The target is the divalent-cation tolerance protein CutA from Pseudomonadota.

Target sequence: MSTDYCVIYCTCPNQETAENLSALLLEKRLVACLNIVPNLSSHYIWQGKITKGEELLLVMKTKTSKLTQVEGLILEVHPYEFPEFIAMPIIYGNRQYLDWVNEVVD

Starting minibinder sequence: DSEEIRALLRIMVDLRARAELLTPDERERFQYLRRRLKRLRRAALGGMTPEQREVFEQIRREFLALERAFAARARAEARAR

Backbone model:
């Protein structure tokens, strides 16, 4: 059970990447809003070893129908070949808020 | 600074969106420049050295030349109709 809307997470290696992605996604009306969450401590397995890094998190809200276009822009702009990009369905949201998302993203 | 990079990224994204309208030569040139820009930005996550800035400016000039060639051809085709 879900709405036609989703939340997208994408990590960024620096502020410049986060700001450029944010500006370009909003300019193209591919997302309605996003949050840049700084000071992310990333812990992951790389080449068999536990690795640590500092990053930023983009939290985006948009229509599920825009996922392919959002991913395409991110893949072009992001400095990593395989950036962290995952989406989760919004199962419920305030109706007026979701109506606003629909208006902005088209 | 970040404004220059964003402007170039915008050009790149706009050209990618029109990839079906690029000639094979234009598409090959676009992919070459895109890969160069991505490698540069990954190498310069903490900021560009003077040498990296020279490479950035070369990439920027070549992207602008590609965009201009595409736009000129599109205008010429529209007139011939």
């Amino acid at each position: 059970m879900s709405t036609d809307y989703c939340v997208i997470y994408c990590t960024c290696p620096n502020q410049e990447t986060a700001e450029n992605l944010s500006a370009l996604l909003l300019e193209k009306r591919l997302v309605a809003c996003l949050n840049i969450v700084p000071n992310l401590s990333s812990h992951y397995i790389w080449q068999g070893k536990i690795t640590k890094g500092e990053e930023l998190l983009l939290v985006m809200k948009t229509k599920t129908s825009k996922l392919t276009q959002v991913e395409g822009l991110i893949l072009e702009v992001h400095p990593y070949e395989f950036p962290e990009f995952i989406a989760m369905p919004i199962i419920y949201g305030n109706r007026q808020y979701l109506d606003w998302v629909n208006e902005v993203v088209d | 600074d970040s404004e220059e990079i964003r402007a170039l990224l915008r050009i790149m994204v706009d050209l990618r969106a029109r990839a079906e309208l690029l000639t094979p030569d234009e598409r090959e040139r676009f992919q070459y420049l895109r890969r160069r820009l991505k490698r540069l930005r990954r190498a310069a996550l903490g900021g560009m050295t003077p040498e990296q800035r020279e490479v950035f400016e070369q990439i920027r000039r070549e992207f602008l030349a590609l965009e201009r060639a595409f736009a000129a051809r599109a205008r010429a085709e529209a007139r011939a109709r």

All structures and effects described here are computed predictions, not experimental measurements.

## Design 1: Leu9

What happens with tyrosine in place of Leu9, in the binder's first helix?

The swap is expected to reduce affinity relative to the parent, here the starting design. Leucine rests against the target's Asn20 and Val77. Tyrosine reaches target Leu24 and hydrogen-bonds to the Val77 backbone, but leaves Asn20, and binder Arg41 loses its own bond to that backbone. The two side chains may compete, so leucine stays.

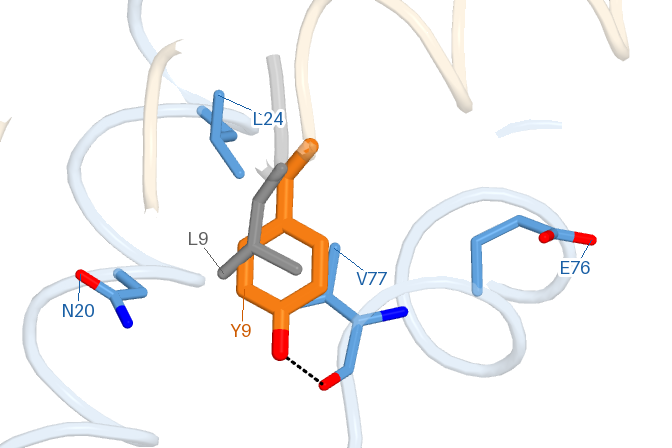
Tyrosine (new, orange) in place of Leu9 (old, gray), with target Asn20, Leu24 and Val77 in blue. In every panel, a dashed line is a polar contact in that particular model; the text follows the consensus of the predictions, so the two can differ.

## Design 2: Leu9

How does isoleucine in place of Leu9 fare?

It is expected to reduce affinity sharply and is dropped. Isoleucine keeps target Val77 but also trades Asn20 for Leu24. Since it matches leucine in size, shape probably matters, though the contacts do not explain so large a loss.

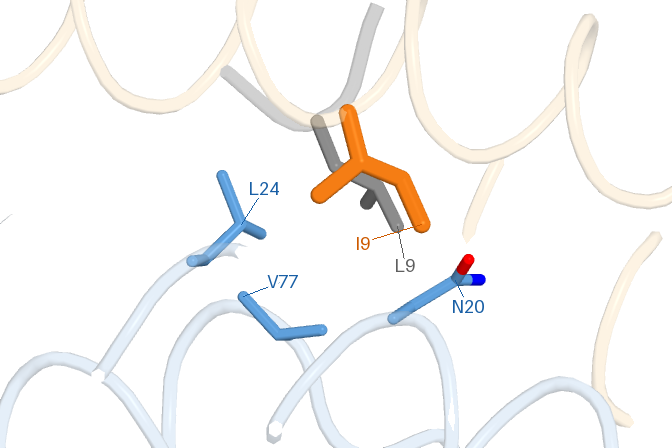
Isoleucine in place of Leu9, beside target Asn20, Leu24 and Val77.

## Design 3: Arg41 and Arg42

What about isoleucine in place of Arg41 and histidine in place of Arg42, in the binder's second helix?

Together they are expected to reduce affinity, so the parent stands. Histidine settles against target Pro79 and Tyr80, which Arg42 only grazes. Isoleucine, however, cannot make Arg41's hydrogen bond to the target's Val77 backbone and hardly reaches Pro79. Neither swap can be blamed alone.

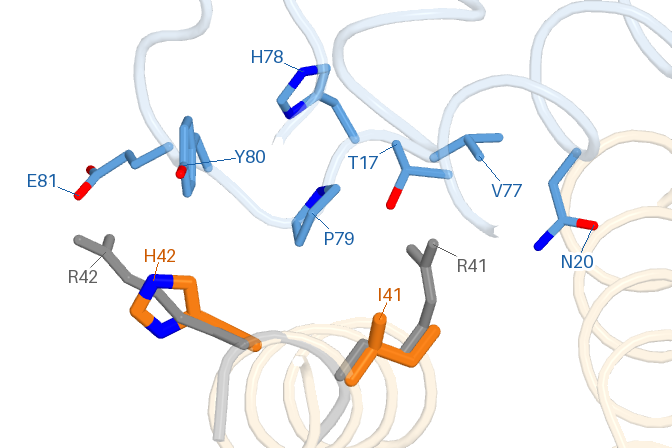
Isoleucine in place of Arg41 and histidine in place of Arg42, near target Val77, Pro79 and Tyr80.

## Design 4: Arg41

What does lysine in place of Arg41 do?

Reduced affinity is expected, and arginine stays. Lysine preserves the positive charge and the bond to the target's Val77 backbone but no longer lies against Pro79. Arginine's longer, flat-ended side chain may be better able to make both contacts at once.

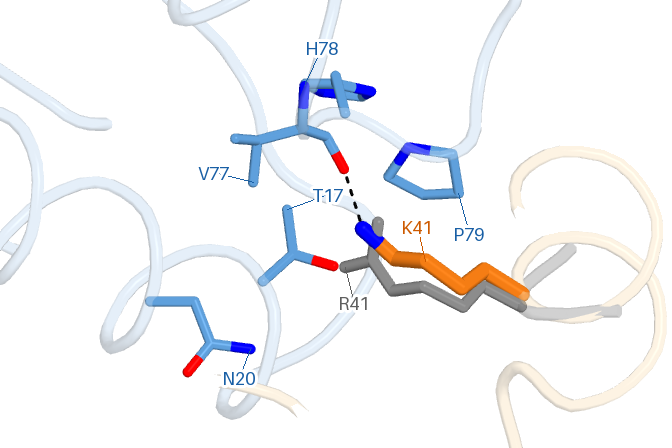
Lysine in place of Arg41, with target Val77, His78 and Pro79.

## Design 5: Lys38

What follows from proline in place of Lys38, in the binder's second helix?

This swap is expected to reduce affinity greatly and is discarded. Lysine hydrogen-bonds to the backbone of target Leu75 and His78 and leans on Pro79, whereas the variant cannot be placed reliably on the target. Proline cannot donate those bonds and may also distort the helix.

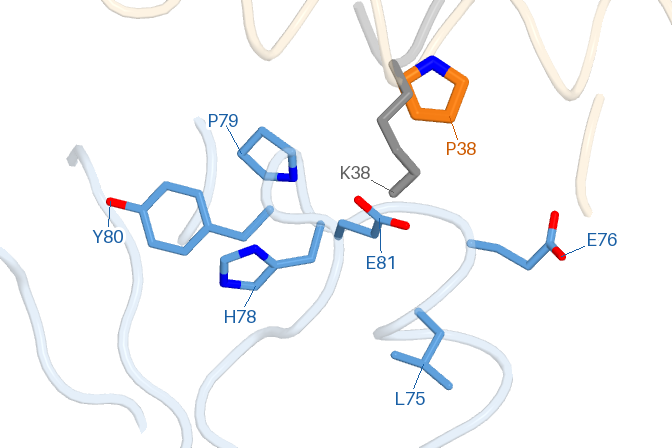
Proline in place of Lys38, near target Leu75, His78 and Pro79.

## Design 6: Arg6

How does the binder respond to methionine in place of Arg6, in its first helix?

Expected affinity is about the same, and the parent is retained. Arginine hydrogen-bonds to target Asn20 and touches Ala23, while methionine lies against Asn20 and Leu24 without the bond. New nonpolar contacts, including binder Met12 with target Val77, may offset the loss.

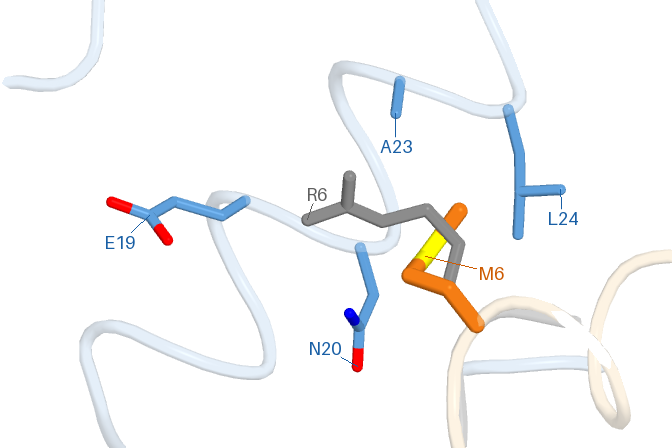
Methionine in place of Arg6, beside target Asn20, Ala23 and Leu24.

## Design 7: Arg16

And glutamine in place of Arg16, farther along that helix?

Affinity is expected to hold steady, and the swap is not adopted. Neutral glutamine gives up the salt bridge to target Glu76 but still rests against it, suggesting that this charge pair adds little.

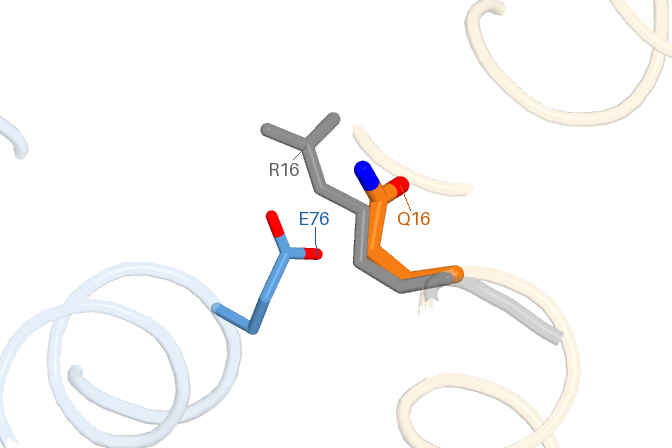
Glutamine in place of Arg16, next to target Glu76.

## Design 8: Met12 and Leu45

What comes of arginine in place of Met12, in the first helix, with glutamate in place of Leu45, in a binder loop?

The pair is expected to reduce affinity severely, so neither is kept. In the parent, Met12 touches target Glu76, and Leu45 sits against target Pro13 and Pro79. No dependable arrangement emerges for the variant. Charged groups may suit these packing roles poorly, but their separate effects are unknown.

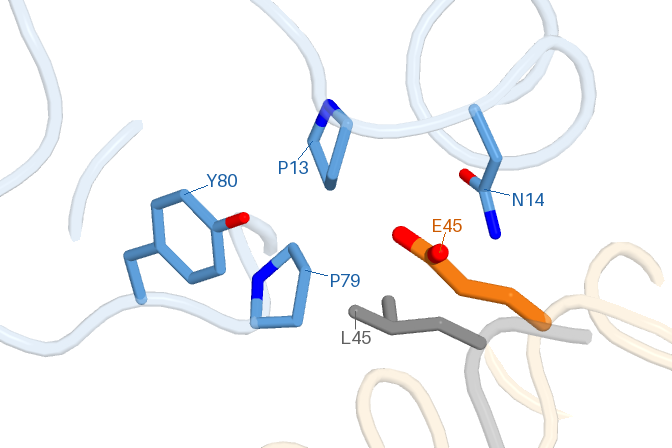
Glutamate in place of Leu45, overlaid on the parent's pose near target Pro13, Asn14 and Pro79.

## Design 9: Arg41 and Leu45

What if the binder has tyrosine in place of Arg41 and phenylalanine in place of Leu45?

A large reduction in affinity is expected, and the parent carries on. The original residues both touch target Pro79, with Arg41 also bonding to the Val77 backbone. The variant's position on the target is uncertain. Rigid rings might crowd this target loop, though either swap could be responsible.

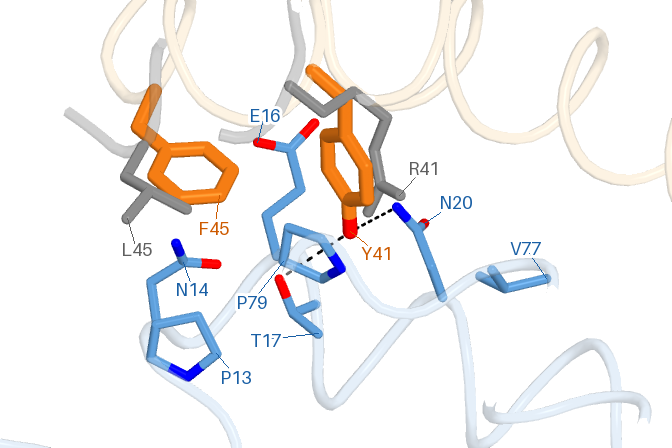
Tyrosine in place of Arg41 and phenylalanine in place of Leu45, with target Pro13, Val77 and Pro79.

## Design 10: Ser2

What is the effect of arginine in place of Ser2, at the start of the binder's first helix?

It is expected to leave affinity essentially unchanged, so serine remains. Serine only brushes target Asn20, while arginine reaches Glu16 and forms a salt bridge with Glu19. Such a pairing may gain little where water competes for both charges.

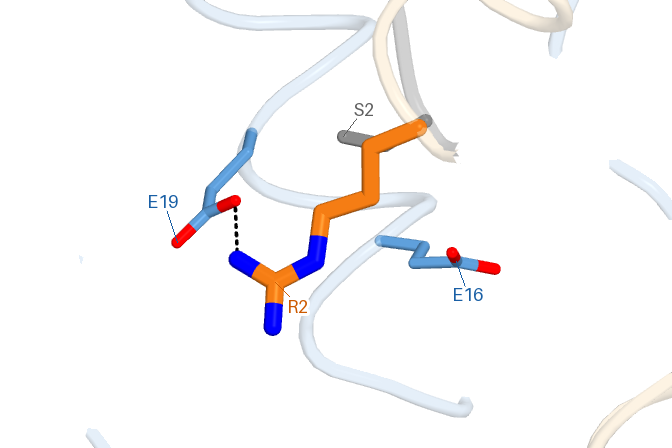
Arginine in place of Ser2, beside target Glu16 and Glu19.

## Design 11: Leu9 and Met12

How do aspartate in place of Leu9 and isoleucine in place of Met12 affect the binder?

They are expected to reduce affinity steeply and are set aside. The parent's residues cover target Asn20, Glu76 and Val77, but the variant has no trustworthy bound structure. Burying a negative charge beside Val77 is a plausible cause, although isoleucine may contribute.

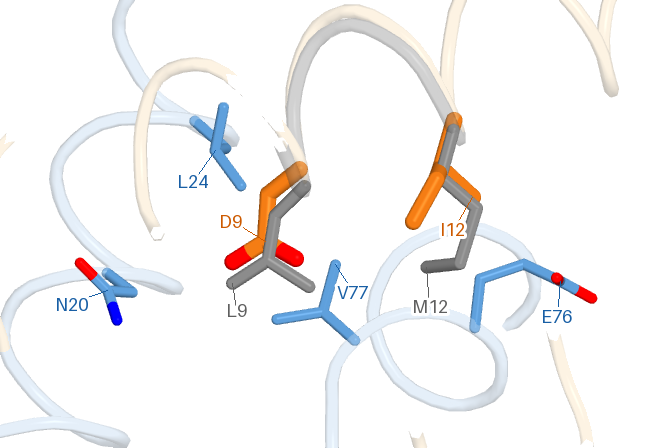
Aspartate in place of Leu9 and isoleucine in place of Met12, overlaid on the parent's pose near target Asn20, Glu76 and Val77.

## Design 12: Val13

What happens with isoleucine in place of Val13, in the binder's first helix?

The swap is expected to enhance affinity, and this design becomes the parent. Valine touches only target Leu73, while isoleucine, one carbon larger, also meets Leu24 and Val77, probably filling this nonpolar patch more fully. Binder Arg6 and Leu9 also gain contact with Leu24, and binder Ser2 makes a backbone hydrogen bond to target Asn20.

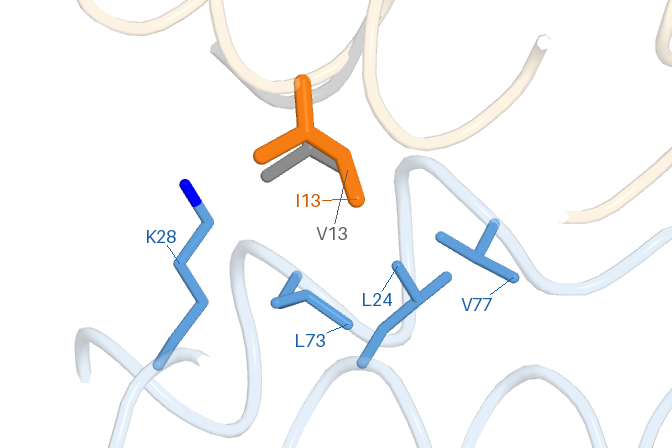
Isoleucine in place of Val13, among target Leu24, Leu73 and Val77.

## Design 13: Leu9 and Arg41

What about methionine in place of Leu9 together with lysine in place of Arg41?

Greatly reduced affinity is expected, so both are dropped. Methionine keeps target Leu24 and Val77 but loses Asn20. In this parent, Arg41 forms a salt bridge with target Glu16 besides its Val77 backbone bond, and lysine loses both, retaining only Pro79. Lysine is unfavorable alone in design 4, but each swap's share here is unclear.

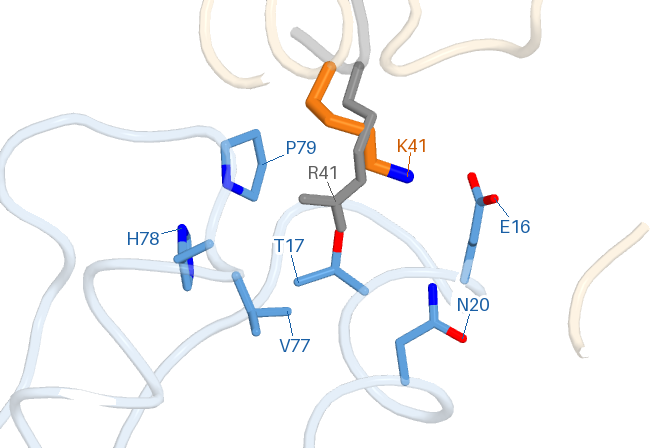
Lysine in place of Arg41, near target Glu16, Val77 and Pro79.

## Design 14: Arg41

How does leucine in place of Arg41 compare with the parent?

It is expected to reduce affinity, and arginine is kept. Short and nonpolar, leucine forfeits the links to target Glu16 and the Val77 backbone and only skims Pro79. This position seems to need both reach and hydrogen-bond donors.

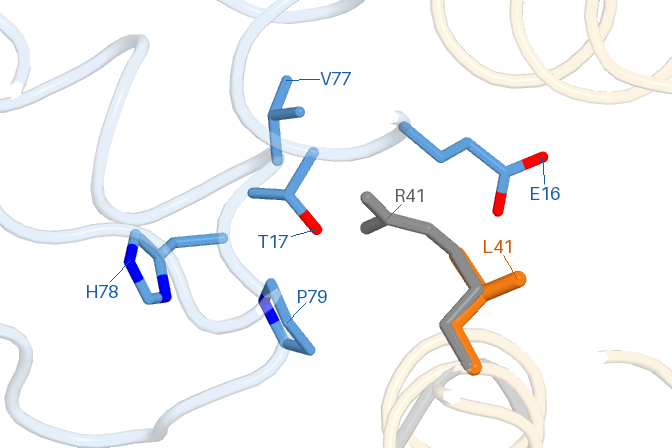
Leucine in place of Arg41, with target Glu16, Val77 and Pro79.

## Design 15: Ile13 and Phe30

What results from valine in place of Ile13, plus tyrosine in place of Phe30 in the binder's second helix?

The combination is expected to enhance affinity and becomes the parent. Valine gives up target Leu24 and Val77, keeping Leu73. Phenylalanine has no lasting target contact, but tyrosine, with its added hydroxyl, hydrogen-bonds to Glu76 and rests against it. Binder Arg34 also gains bonds to the backbone of target Leu75 and Glu76. Because valine merely restores the starting residue, the gain points to Tyr30.

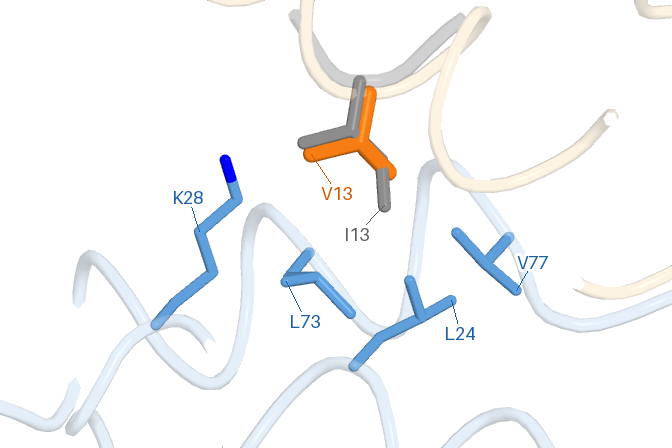
Valine in place of Ile13, beside target Leu24, Leu73 and Val77.

## Design 16: Arg6 and Tyr30

What do alanine in place of Arg6 and histidine in place of Tyr30 do?

These swaps are expected to reduce affinity substantially and are not kept. The parent's residues hydrogen-bond to target Asn20 and Glu76 respectively, whereas the variant finds no convincing placement. Shorter side chains may fall short of both partners, but the two effects cannot be separated.

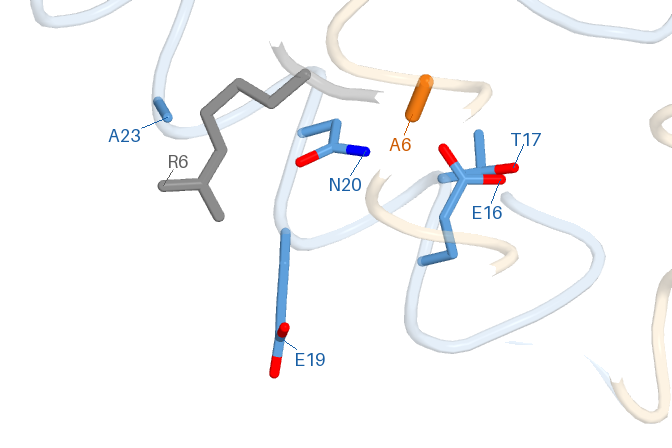
Alanine in place of Arg6, overlaid on the parent's pose near target Asn20 and Ala23.

## Design 17: Glu67

How does tyrosine in place of Glu67, in the binder's third helix, turn out?

No real change in affinity is expected, and the parent stays. Neither residue contacts the target consistently. Elsewhere, binder Met12 loses its target contacts and binder Asp14 its salt bridge to target Lys28, at no evident cost.

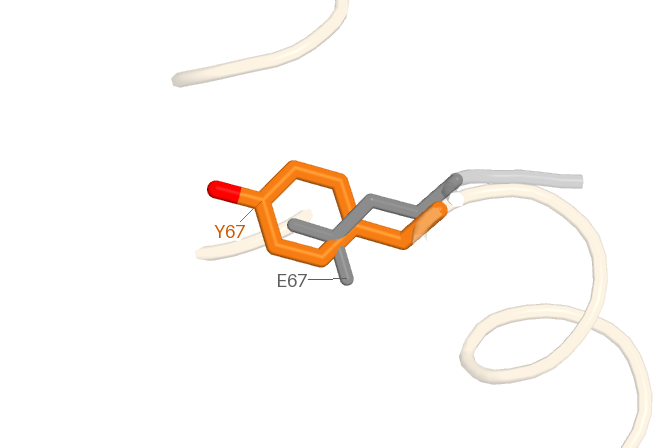
Tyrosine in place of Glu67, with no target residue close enough to draw.

## Design 18: Arg18

And asparagine in place of Arg18, in the binder's first helix?

Expected affinity stays level, so the swap is not carried forward. Neither side chain steadily engages the target, which probably explains why removing the charge matters little.

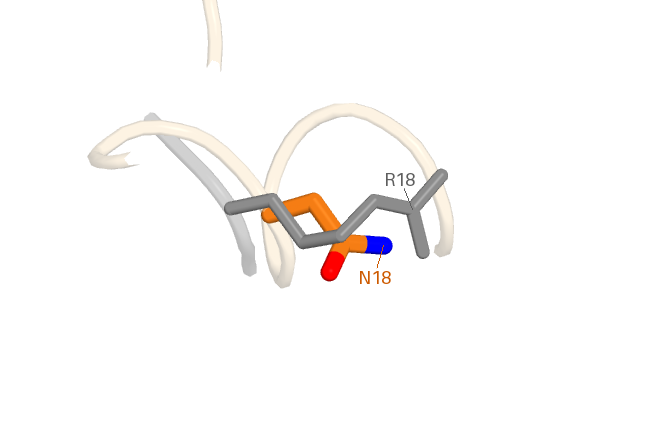
Asparagine in place of Arg18, with no target residue near enough to show.

## The overall picture

Design 15 is the best overall. It differs from the start only by tyrosine in place of Phe30, which is expected to enhance affinity greatly.

Final sequence: DSEEIRALLRIMVDLRARAELLTPDERERYQYLRRRLKRLRRAALGGMTPEQREVFEQIRREFLALERAFAARARAEARAR

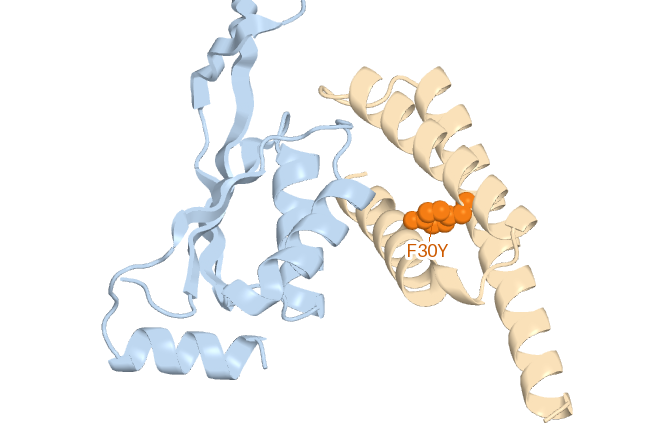
The final complex, with the target pale blue, the binder pale orange and the changed side chain, Tyr30, as orange spheres.

What does this target want from a binder?

On the binder's second helix, the predictions favor hydrogen-bond donors: tyrosine at position 30 for target Glu76, and Arg34, Lys38 and Arg41 for the target backbone from Leu75 to His78. No replacement tried for Arg41 matches it, even lysine.

On the first helix, they favor leucine at position 9, against target Asn20, Leu24 and Val77, and a branched nonpolar residue at 13, against Leu73. Isoleucine there is predicted to beat valine alongside Phe30 but is untested with Tyr30. Binder Met12 and Leu45 also supply packing, though they are only swapped in pairs. Positions 2, 6, 16, 18 and 67 tolerate the single swaps tried.

The predictions argue against proline at position 38, reshaping Leu9 or shortening Arg41 and, less certainly, against charges at 9, 12 or 45. They give little reason to expect higher affinity from an extra salt bridge at the binder's tip.